User: How can a small protein grip a site that pairs a β-strand, whose backbone needs hydrogen-bond partners, with helices bearing both greasy and charged side chains? The target is a HIT domain-containing protein, and the binder is a 72-residue minibinder.

Target: MENLWAPWRMNYIKSDKTKECIFCTGPQANDDMGRKLLFRGEFSFVIINIYPYSNGHLMVSPYRHLSCLTDLSPEELAEIGLLTQKSMKILRDSYHPDGFNIGYNIGKSGGAGFEEHIHCHIVPRWTGDTNFMPVLADTKVHPEHIEATFQRLYPVFQELKI

Starting binder: NYFNDKPIELPGIGGFNITFWFNLEKISEKKIEKIQKELEKLKKEYSKDMSEDDFPELMKKILKIIQDILKQ

In silico complex, binder last:
Amino acid sequence: MENLWAPWRMNYIKSDKTKECIFCTGPQANDDMGRKLLFRGEFSFVIINIYPYSNGHLMVSPYRHLSCLTDLSPEELAEIGLLTQKSMKILRDSYHPDGFNIGYNIGKSGGAGFEEHIHCHIVPRWTGDTNFMPVLADTKVHPEHIEATFQRLYPVFQELKI
Amino acid sequence: NYFNDKPIELPGIGGFNITFWFNLEKISEKKIEKIQKELEKLKKEYSKDMSEDDFPELMKKILKIIQDILKQ
């Protein structure tokens, strides 16, 4: 009965069918523009985070819904690393950041029995941007419109060879 | 706060940080300490002159270390 003490969560619980994983459904949707999917690798893909911490906040994810690093295959591990590197190179040329935060959430609780689909965050950083806490921070740097990010990056990613 | 992390900063690439956030309800502090220790050893192998070209191999080593310890 814990959830009955939080009325604002009553609507969240009723919409639990929208727990569809964006990392599972995005590659299957055949709509890269609508899903902000930038690149399809053999085992993993690159997608724009539509709630970014900074301009050019990307994520690299395996196609398989895995919540733990222990389940990644050698091929998935290798490709995710490679796509992370290539993404940083593209972002460096497109946004000229001073650096990057690269990160994983490990053992993150999905709440309500929901397992998180593992992914790598790639967050461009500029000197003087003062807060970065990708898991715990509600702070956002104001990014460009996500559509503009997609239009800037998608052509570059489509020329990528791995 | 259920997470504990230590960033790994790799020299020579303009200060990128690799961050791992661990859920202490699911992963013991002992395993997290072991991961931190092994990643510090790995960091010493990549001090100075690390470029983005080395990143795929570095990330693979990092994820393998974490994977092996979590399986224990």
């Amino acid at each position: 009965m814990e959830n009955l003490w939080a009325p604002w969560r009553m609507n969240y619980i009723k919409s639990d069918k929208t727990k569809e994983c964006i990392f599972c459904t995005g590659p299957q949707a055949n709509d890269d523009m609508g899903r902000k999917l930038l690149f399809r690798g053999e085992f993993s893909f690159v997608i724009i985070n539509i709630y970014p911490y900074s301009n050019g906040h990307l994520m690299v994810s395996p196609y398989r819904h895995l919540s733990c690093l222990t389940d990644l295959s050698p091929e998935e591990l290798a490709e995710i690393g490679l796509l992370t590197q290539k993404s940083m190179k593209i972002l460096r040329d497109s946004y000229h950041p001073d650096g990057f935060n690269i990160g994983y959430n490990i053992g993150k609780s999905g709440g309500a029995g929901f397992e998180e689909h593992i992914h790598c965050h790639i967050v461009p950083r500029w000197t003087g941007d003062t807060n970065f806490m990708p898991v715990l921070a509600d702070t956002k740097v104001h990014p460009e419109h996500i559509e503009a990010t997609f239009q800037r990056l998608y052509p570059v990613f489509q020329e990528l060879k791995i | 706060n259920y997470f504990n992390d230590k960033p790994i900063e790799l020299p020579g690439i303009g200060g990128f940080n690799i961050t791992f956030w661990f859920n202490l309800e699911k992963i013991s502090e002992k395993k997290i300490e072991k991961i931190q220790k092994e990643l510090e050893k790995l960091k010493k192998e990549y001090s100075k002159d690390m470029s983005e070209d080395d990143f795929p191999e570095l990330m693979k080593k990092i994820l393998k270390i974490i994977q092996d310890i979590l399986k224990q």

Advisor: The starting binder, our first working design, pairs its first strand with the target's backbone from Phe100 to Ile106 and lays its second helix across the neighboring helices. Every structure and binding outcome here is a computed prediction, not a measurement.

User: Does the G14Y, N17M, P56F variant lose or gain affinity?

Advisor: It loses a great deal of predicted affinity and is dropped. In the working design, binder Asn17 hydrogen-bonds to target Asn101, binder Pro56 rests on target Leu82 and Gln85, and binder Gly14 has no lasting contact. The variant cannot be placed reliably, so the cause is unclear.

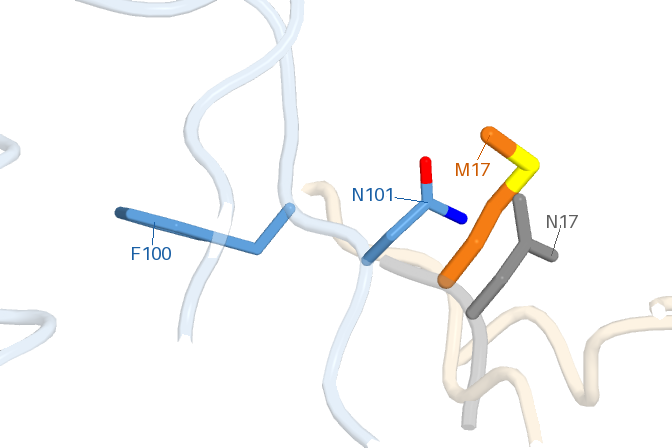
N17M beside target Phe100 and Asn101, with the old side chain gray, the new one orange and target residues blue. Throughout, dashed lines are the polar contacts of just the one model drawn; the text follows the consensus of the predictions, so the two can differ.

User: Which way do N1D, F16L and Q67K shift affinity?

Advisor: Upward, by prediction, making this the working design. Binder position 1 stays off the target, and Leu16 only grazes target Phe100, where phenylalanine packed. Binder Lys67 keeps contact with target Thr70 but gives up glutamine's hydrogen bonds to the nearby backbone. The binder shifts, bringing its Phe55 and Pro56 onto target Gly81. That reseating may help, but no single mutation can take credit.

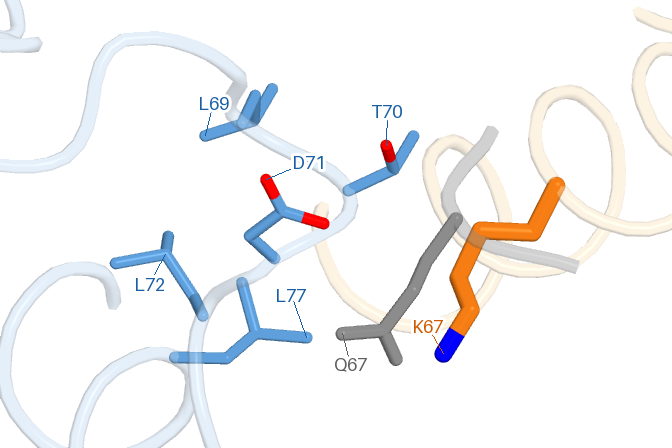
Q67K among target Leu69, Thr70 and Leu72.

User: What is the net effect of P56D?

Advisor: A large predicted loss, so proline stays. Binder Pro56 lies against target Gly81 and Gln85, whereas the aspartate variant finds no dependable pose. A carboxylate there probably sheds water without gaining a partner.

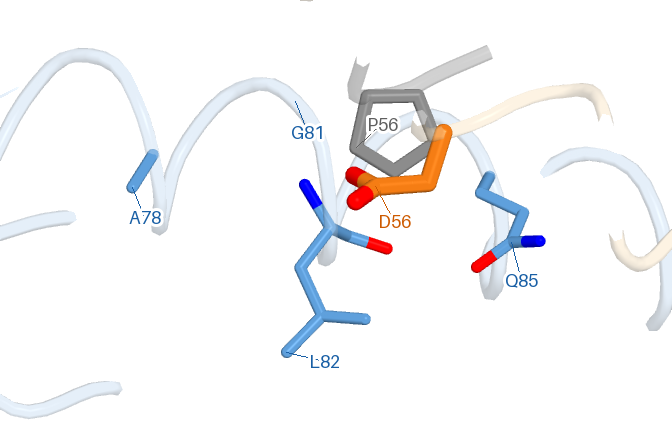
P56D facing target Ala78, Gly81, Leu82 and Gln85.

User: Is affinity gained or lost with E9W and F20I?

Advisor: It is predicted to be lost, and neither is kept. Binder Glu9 skims target Trp5, while its replacement meets target Trp8. Binder Ile20 brushes target Ile102, where phenylalanine had no steady contact. The binder moves and loses helix contacts with target Gly81 and Thr70, perhaps outweighing the new aromatic packing.

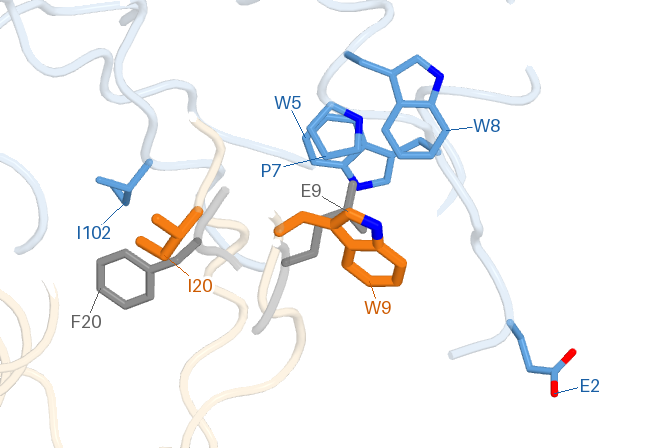
E9W and F20I with target Trp5, Trp8 and Ile102.

User: In which direction do L16W and K60I move affinity?

Advisor: Downward in the model, so both are discarded. Binder Trp16, despite its bulk, only brushes target Phe100, as leucine did, and Arg92. Binder Ile60 trades lysine's glancing contact with target Leu77 for packing against Ala78. Other contacts come and go without clearly explaining the drop.

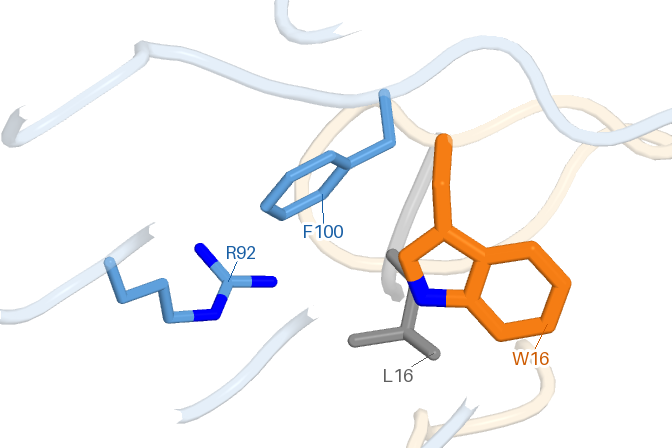
L16W near target Arg92 and Phe100, with the old binder laid onto the new pose.

User: What do F20Y and K67Y do to binding overall?

Advisor: They bring a large computed loss and are dropped. Binder Tyr20 gains contact with target Ile102, and binder Tyr67 covers target Leu69 as well as lysine's partner, Thr70. However, the pose shifts and helix contacts with target Gly81 and Met88 are lost. The added bulk may unseat the helix.

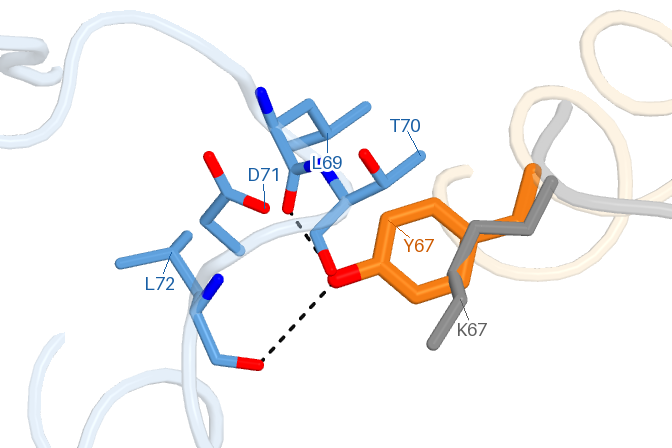
K67Y beside target Leu69, Thr70, Asp71 and Leu72.

User: Does the F22I, K60E variant lose or gain?

Advisor: It gains predicted affinity and becomes the working design. Binder Ile22 touches target Tyr104 and Ile106, where phenylalanine met only Ile106. Binder Glu60 settles on target Ala78 instead of skimming Leu77. As the pose shifts, binder Trp21 picks up target Asn101 and Ile102. A closer strand fit is plausible, though the mutations' effects cannot be separated.

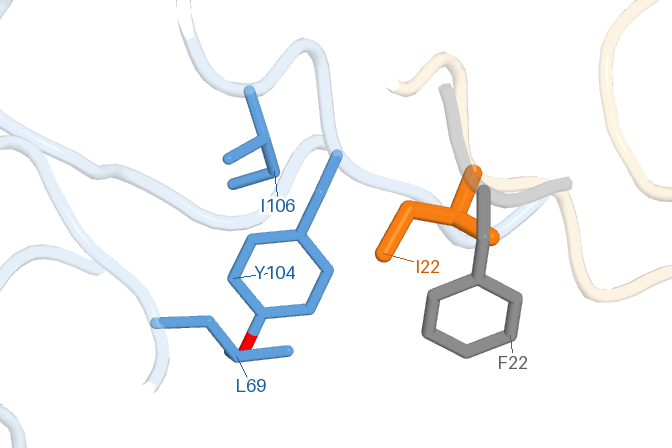
F22I with target Leu69, Tyr104 and Ile106.

User: Where does F55Y send affinity?

Advisor: Sharply downward, by prediction, so phenylalanine stays. Binder Phe55 nestles among target Thr84, Gln85, Met88 and Ile102; tyrosine keeps the first three but loses Ile102. Its hydroxyl is probably too polar or bulky for this greasy junction of helix and strand.

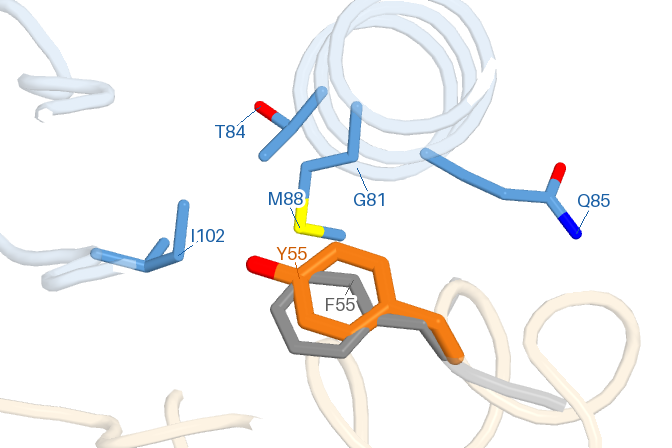
F55Y among target Thr84, Gln85, Met88 and Ile102.

User: What is the net result of D5Y, W21P and F55L?

Advisor: A large expected loss of binding, and none is kept. Beforehand, binder Asp5 forms a salt bridge with target Arg9, binder Trp21 pairs with the target strand, and binder Phe55 anchors the helix. Afterward, no trustworthy pose emerges. Proline lacks the backbone NH used in strand pairing, making it a suspect, though not an isolated one.

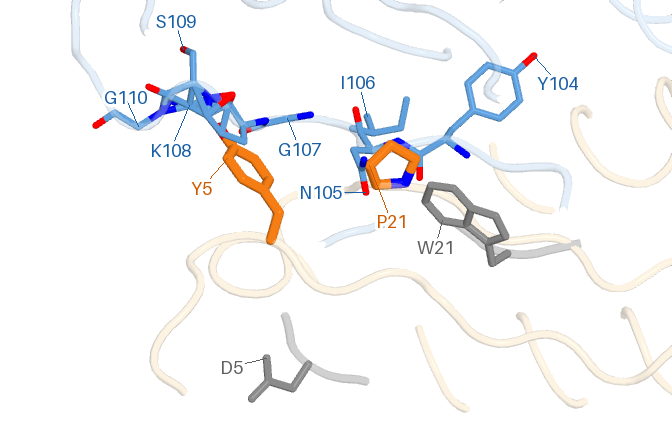
W21P and D5Y with target Tyr104 through Gly110, the variant laid onto the earlier design's pose.

User: Does M59S add or cost affinity?

Advisor: It costs modelled affinity, so methionine remains. Binder Met59 reaches from the helix to target Gly81, which serine scarcely meets, and the pose shifts. A short polar side chain likely leaves that space underfilled.

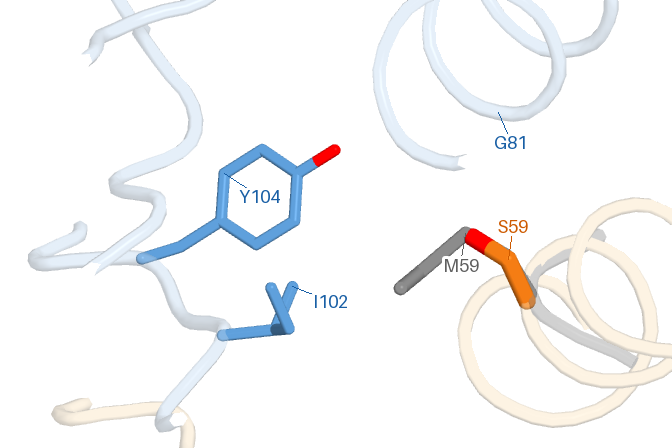
M59S near target Gly81, Ile102 and Tyr104.

User: Which way does affinity go with M59Y and L63P?

Advisor: Steeply downward in the prediction; both are dropped. Binder Tyr59 extends beyond target Gly81 to Leu77 and Ile80 and hydrogen-bonds to Tyr104. Binder Pro63 retains target Leu69 and Leu77 but loses leucine's contact with Tyr104, while binder Ile22 loses its packing. Proline may distort the helix, or tyrosine may crowd the strand.

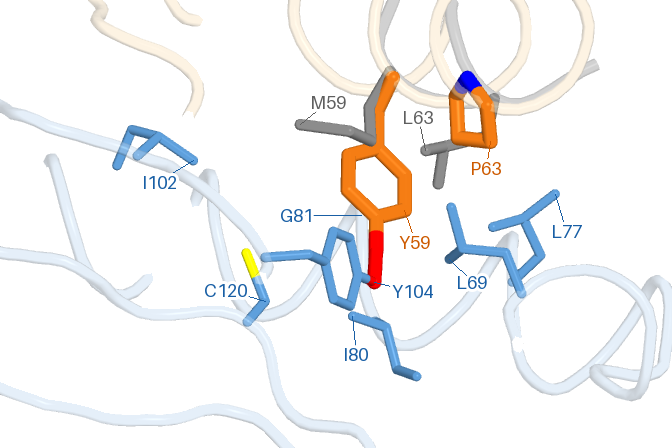
M59Y and L63P with target Leu69, Leu77, Ile80, Gly81 and Tyr104.

User: On balance, how do W21K, E25L and E60D affect binding?

Advisor: They cause a large predicted loss, leaving the working design unchanged. Binder Lys21 keeps backbone pairing with target Tyr104 but none of tryptophan's broad packing. Binder Leu25 loses the backbone bond to target Ile106 and contact with Lys108. Binder Asp60 leaves target Ala78 and merely grazes Leu77. Any of these could contribute.

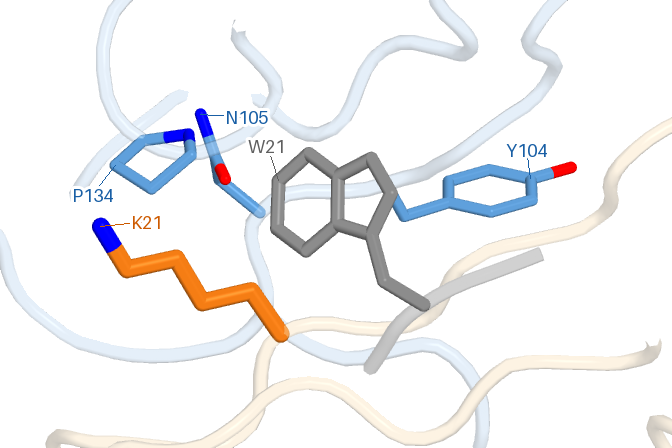
W21K near target Tyr104, Asn105 and Pro134, with the old binder laid onto the new pose.

User: Does the T19M variant gain or lose affinity?

Advisor: It loses computed affinity, so threonine stays. Either residue in the binder strand pairs with the backbone of target Phe100 and Ile102, and methionine adds contact with Asn101. Binder Phe55 loses target Gln85, but the contacts give no clear explanation. Threonine's β-branched shape may better support the strand.

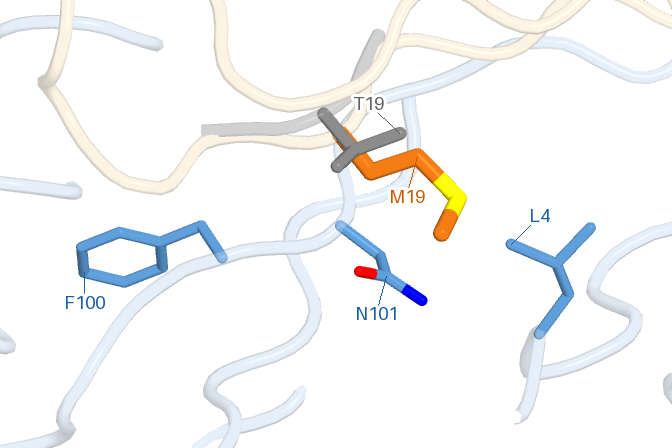
T19M beside target Leu4, Phe100 and Asn101.

User: In what direction do F3M, I18T and E52Q push affinity?

Advisor: Downward, the model suggests, and none carries forward. Binder position 3 swaps packing on target Tyr12 for a faint touch on Tyr53, and binder position 18 moves from target Met88 to Phe100. Binder Gln52 hydrogen-bonds to target Arg92 and the Gln85 backbone but lacks glutamate's salt bridge to Arg92. Lost charge pairing or reduced hydrophobic contact could be responsible.

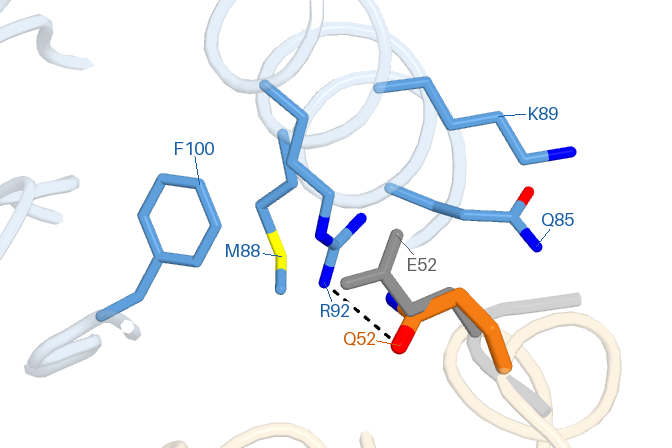
E52Q with target Gln85, Lys89 and Arg92.

User: What is the net effect of G12K?

Advisor: A predicted gain in binding, giving a new working design. Neither residue in this binder loop steadily touches the target, so any benefit seems indirect. Nearby, binder Leu16 gains target Arg92 and Asp98, and binder Asn17 now pairs backbone to backbone with that aspartate, though some other contacts lapse. Replacing flexible glycine may steady the approach to the strand.

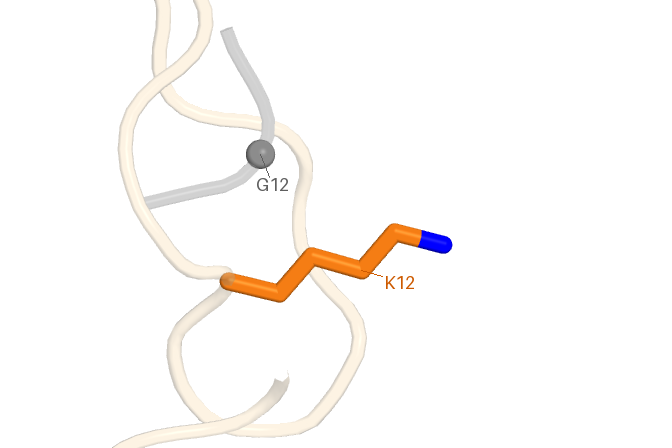
G12K with the old binder laid onto the new pose and no target residue close enough to draw.

User: Do D1N, I22F and K67Q gain or lose affinity?

Advisor: They lose a great deal of predicted affinity, so these reversions are dropped. Binder position 1 remains free, and binder Phe22 meets target Tyr104 and Ile106 just as isoleucine does. Binder Gln67 keeps lysine's contacts with target Thr70 and Leu72 and adds a hydrogen bond to the Leu69 backbone. Such similar contacts do not explain the large loss.

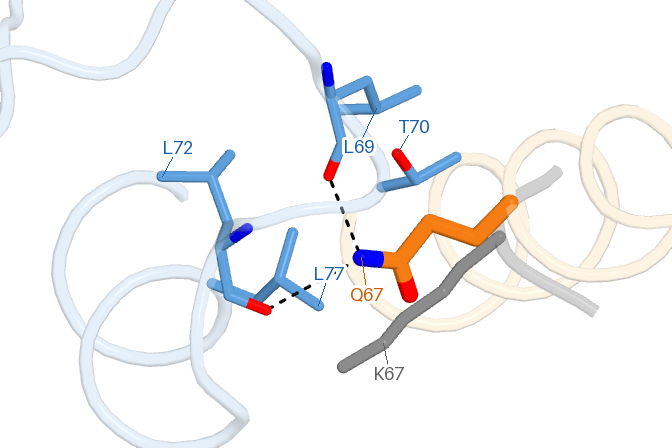
K67Q among target Leu69, Thr70, Leu72 and Leu77.

User: Which design is best overall, and what does this target want?

Advisor: The best carries N1D, G12K, F16L, F22I, K60E and Q67K. It is predicted to bind far better than the start, with a confidently modelled interface.

Final binder: DYFNDKPIELPKIGGLNITFWINLEKISEKKIEKIQKELEKLKKEYSKDMSEDDFPELMEKILKIIKDILKQ

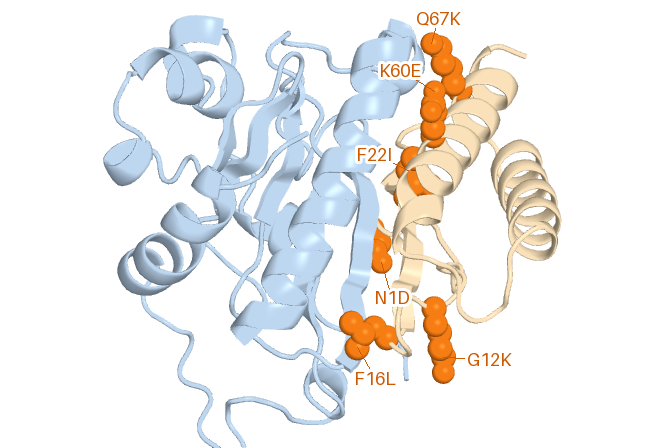
The final complex, with the target pale blue, the binder pale orange and side chains that differ from the start as orange spheres.

The predictions favor a binder whose residues 17, 19, 21, 23 and 25 pair with the target's backbone from Asp98 to Ile106. Along that stretch they favor β-branched Thr19, a broad aromatic Trp21, and hydrophobic Ile22 against target Tyr104 and Ile106.

On the binder helix, they favor nonpolar Phe55 by target Met88 and Ile102, compact Pro56 over target Gly81, methionine over serine at 59, and Leu63 against target Leu69, Leu77 and Tyr104. Charges flank this core: binder Glu52 pairs with target Lys89 and Arg92, and binder Lys67 reaches the backbone of target Leu72. The preferences at binder positions 21, 22, 52, 63 and 67 rest on combined mutations and are less certain.

The predictions argue against a hydroxyl on the ring at 55, a negative charge at 56 and, more tentatively, new prolines within the strand or helix. Extra contacts at a mutated residue often accompany weaker predicted binding, so judge each mutation by how strand and helix sit together.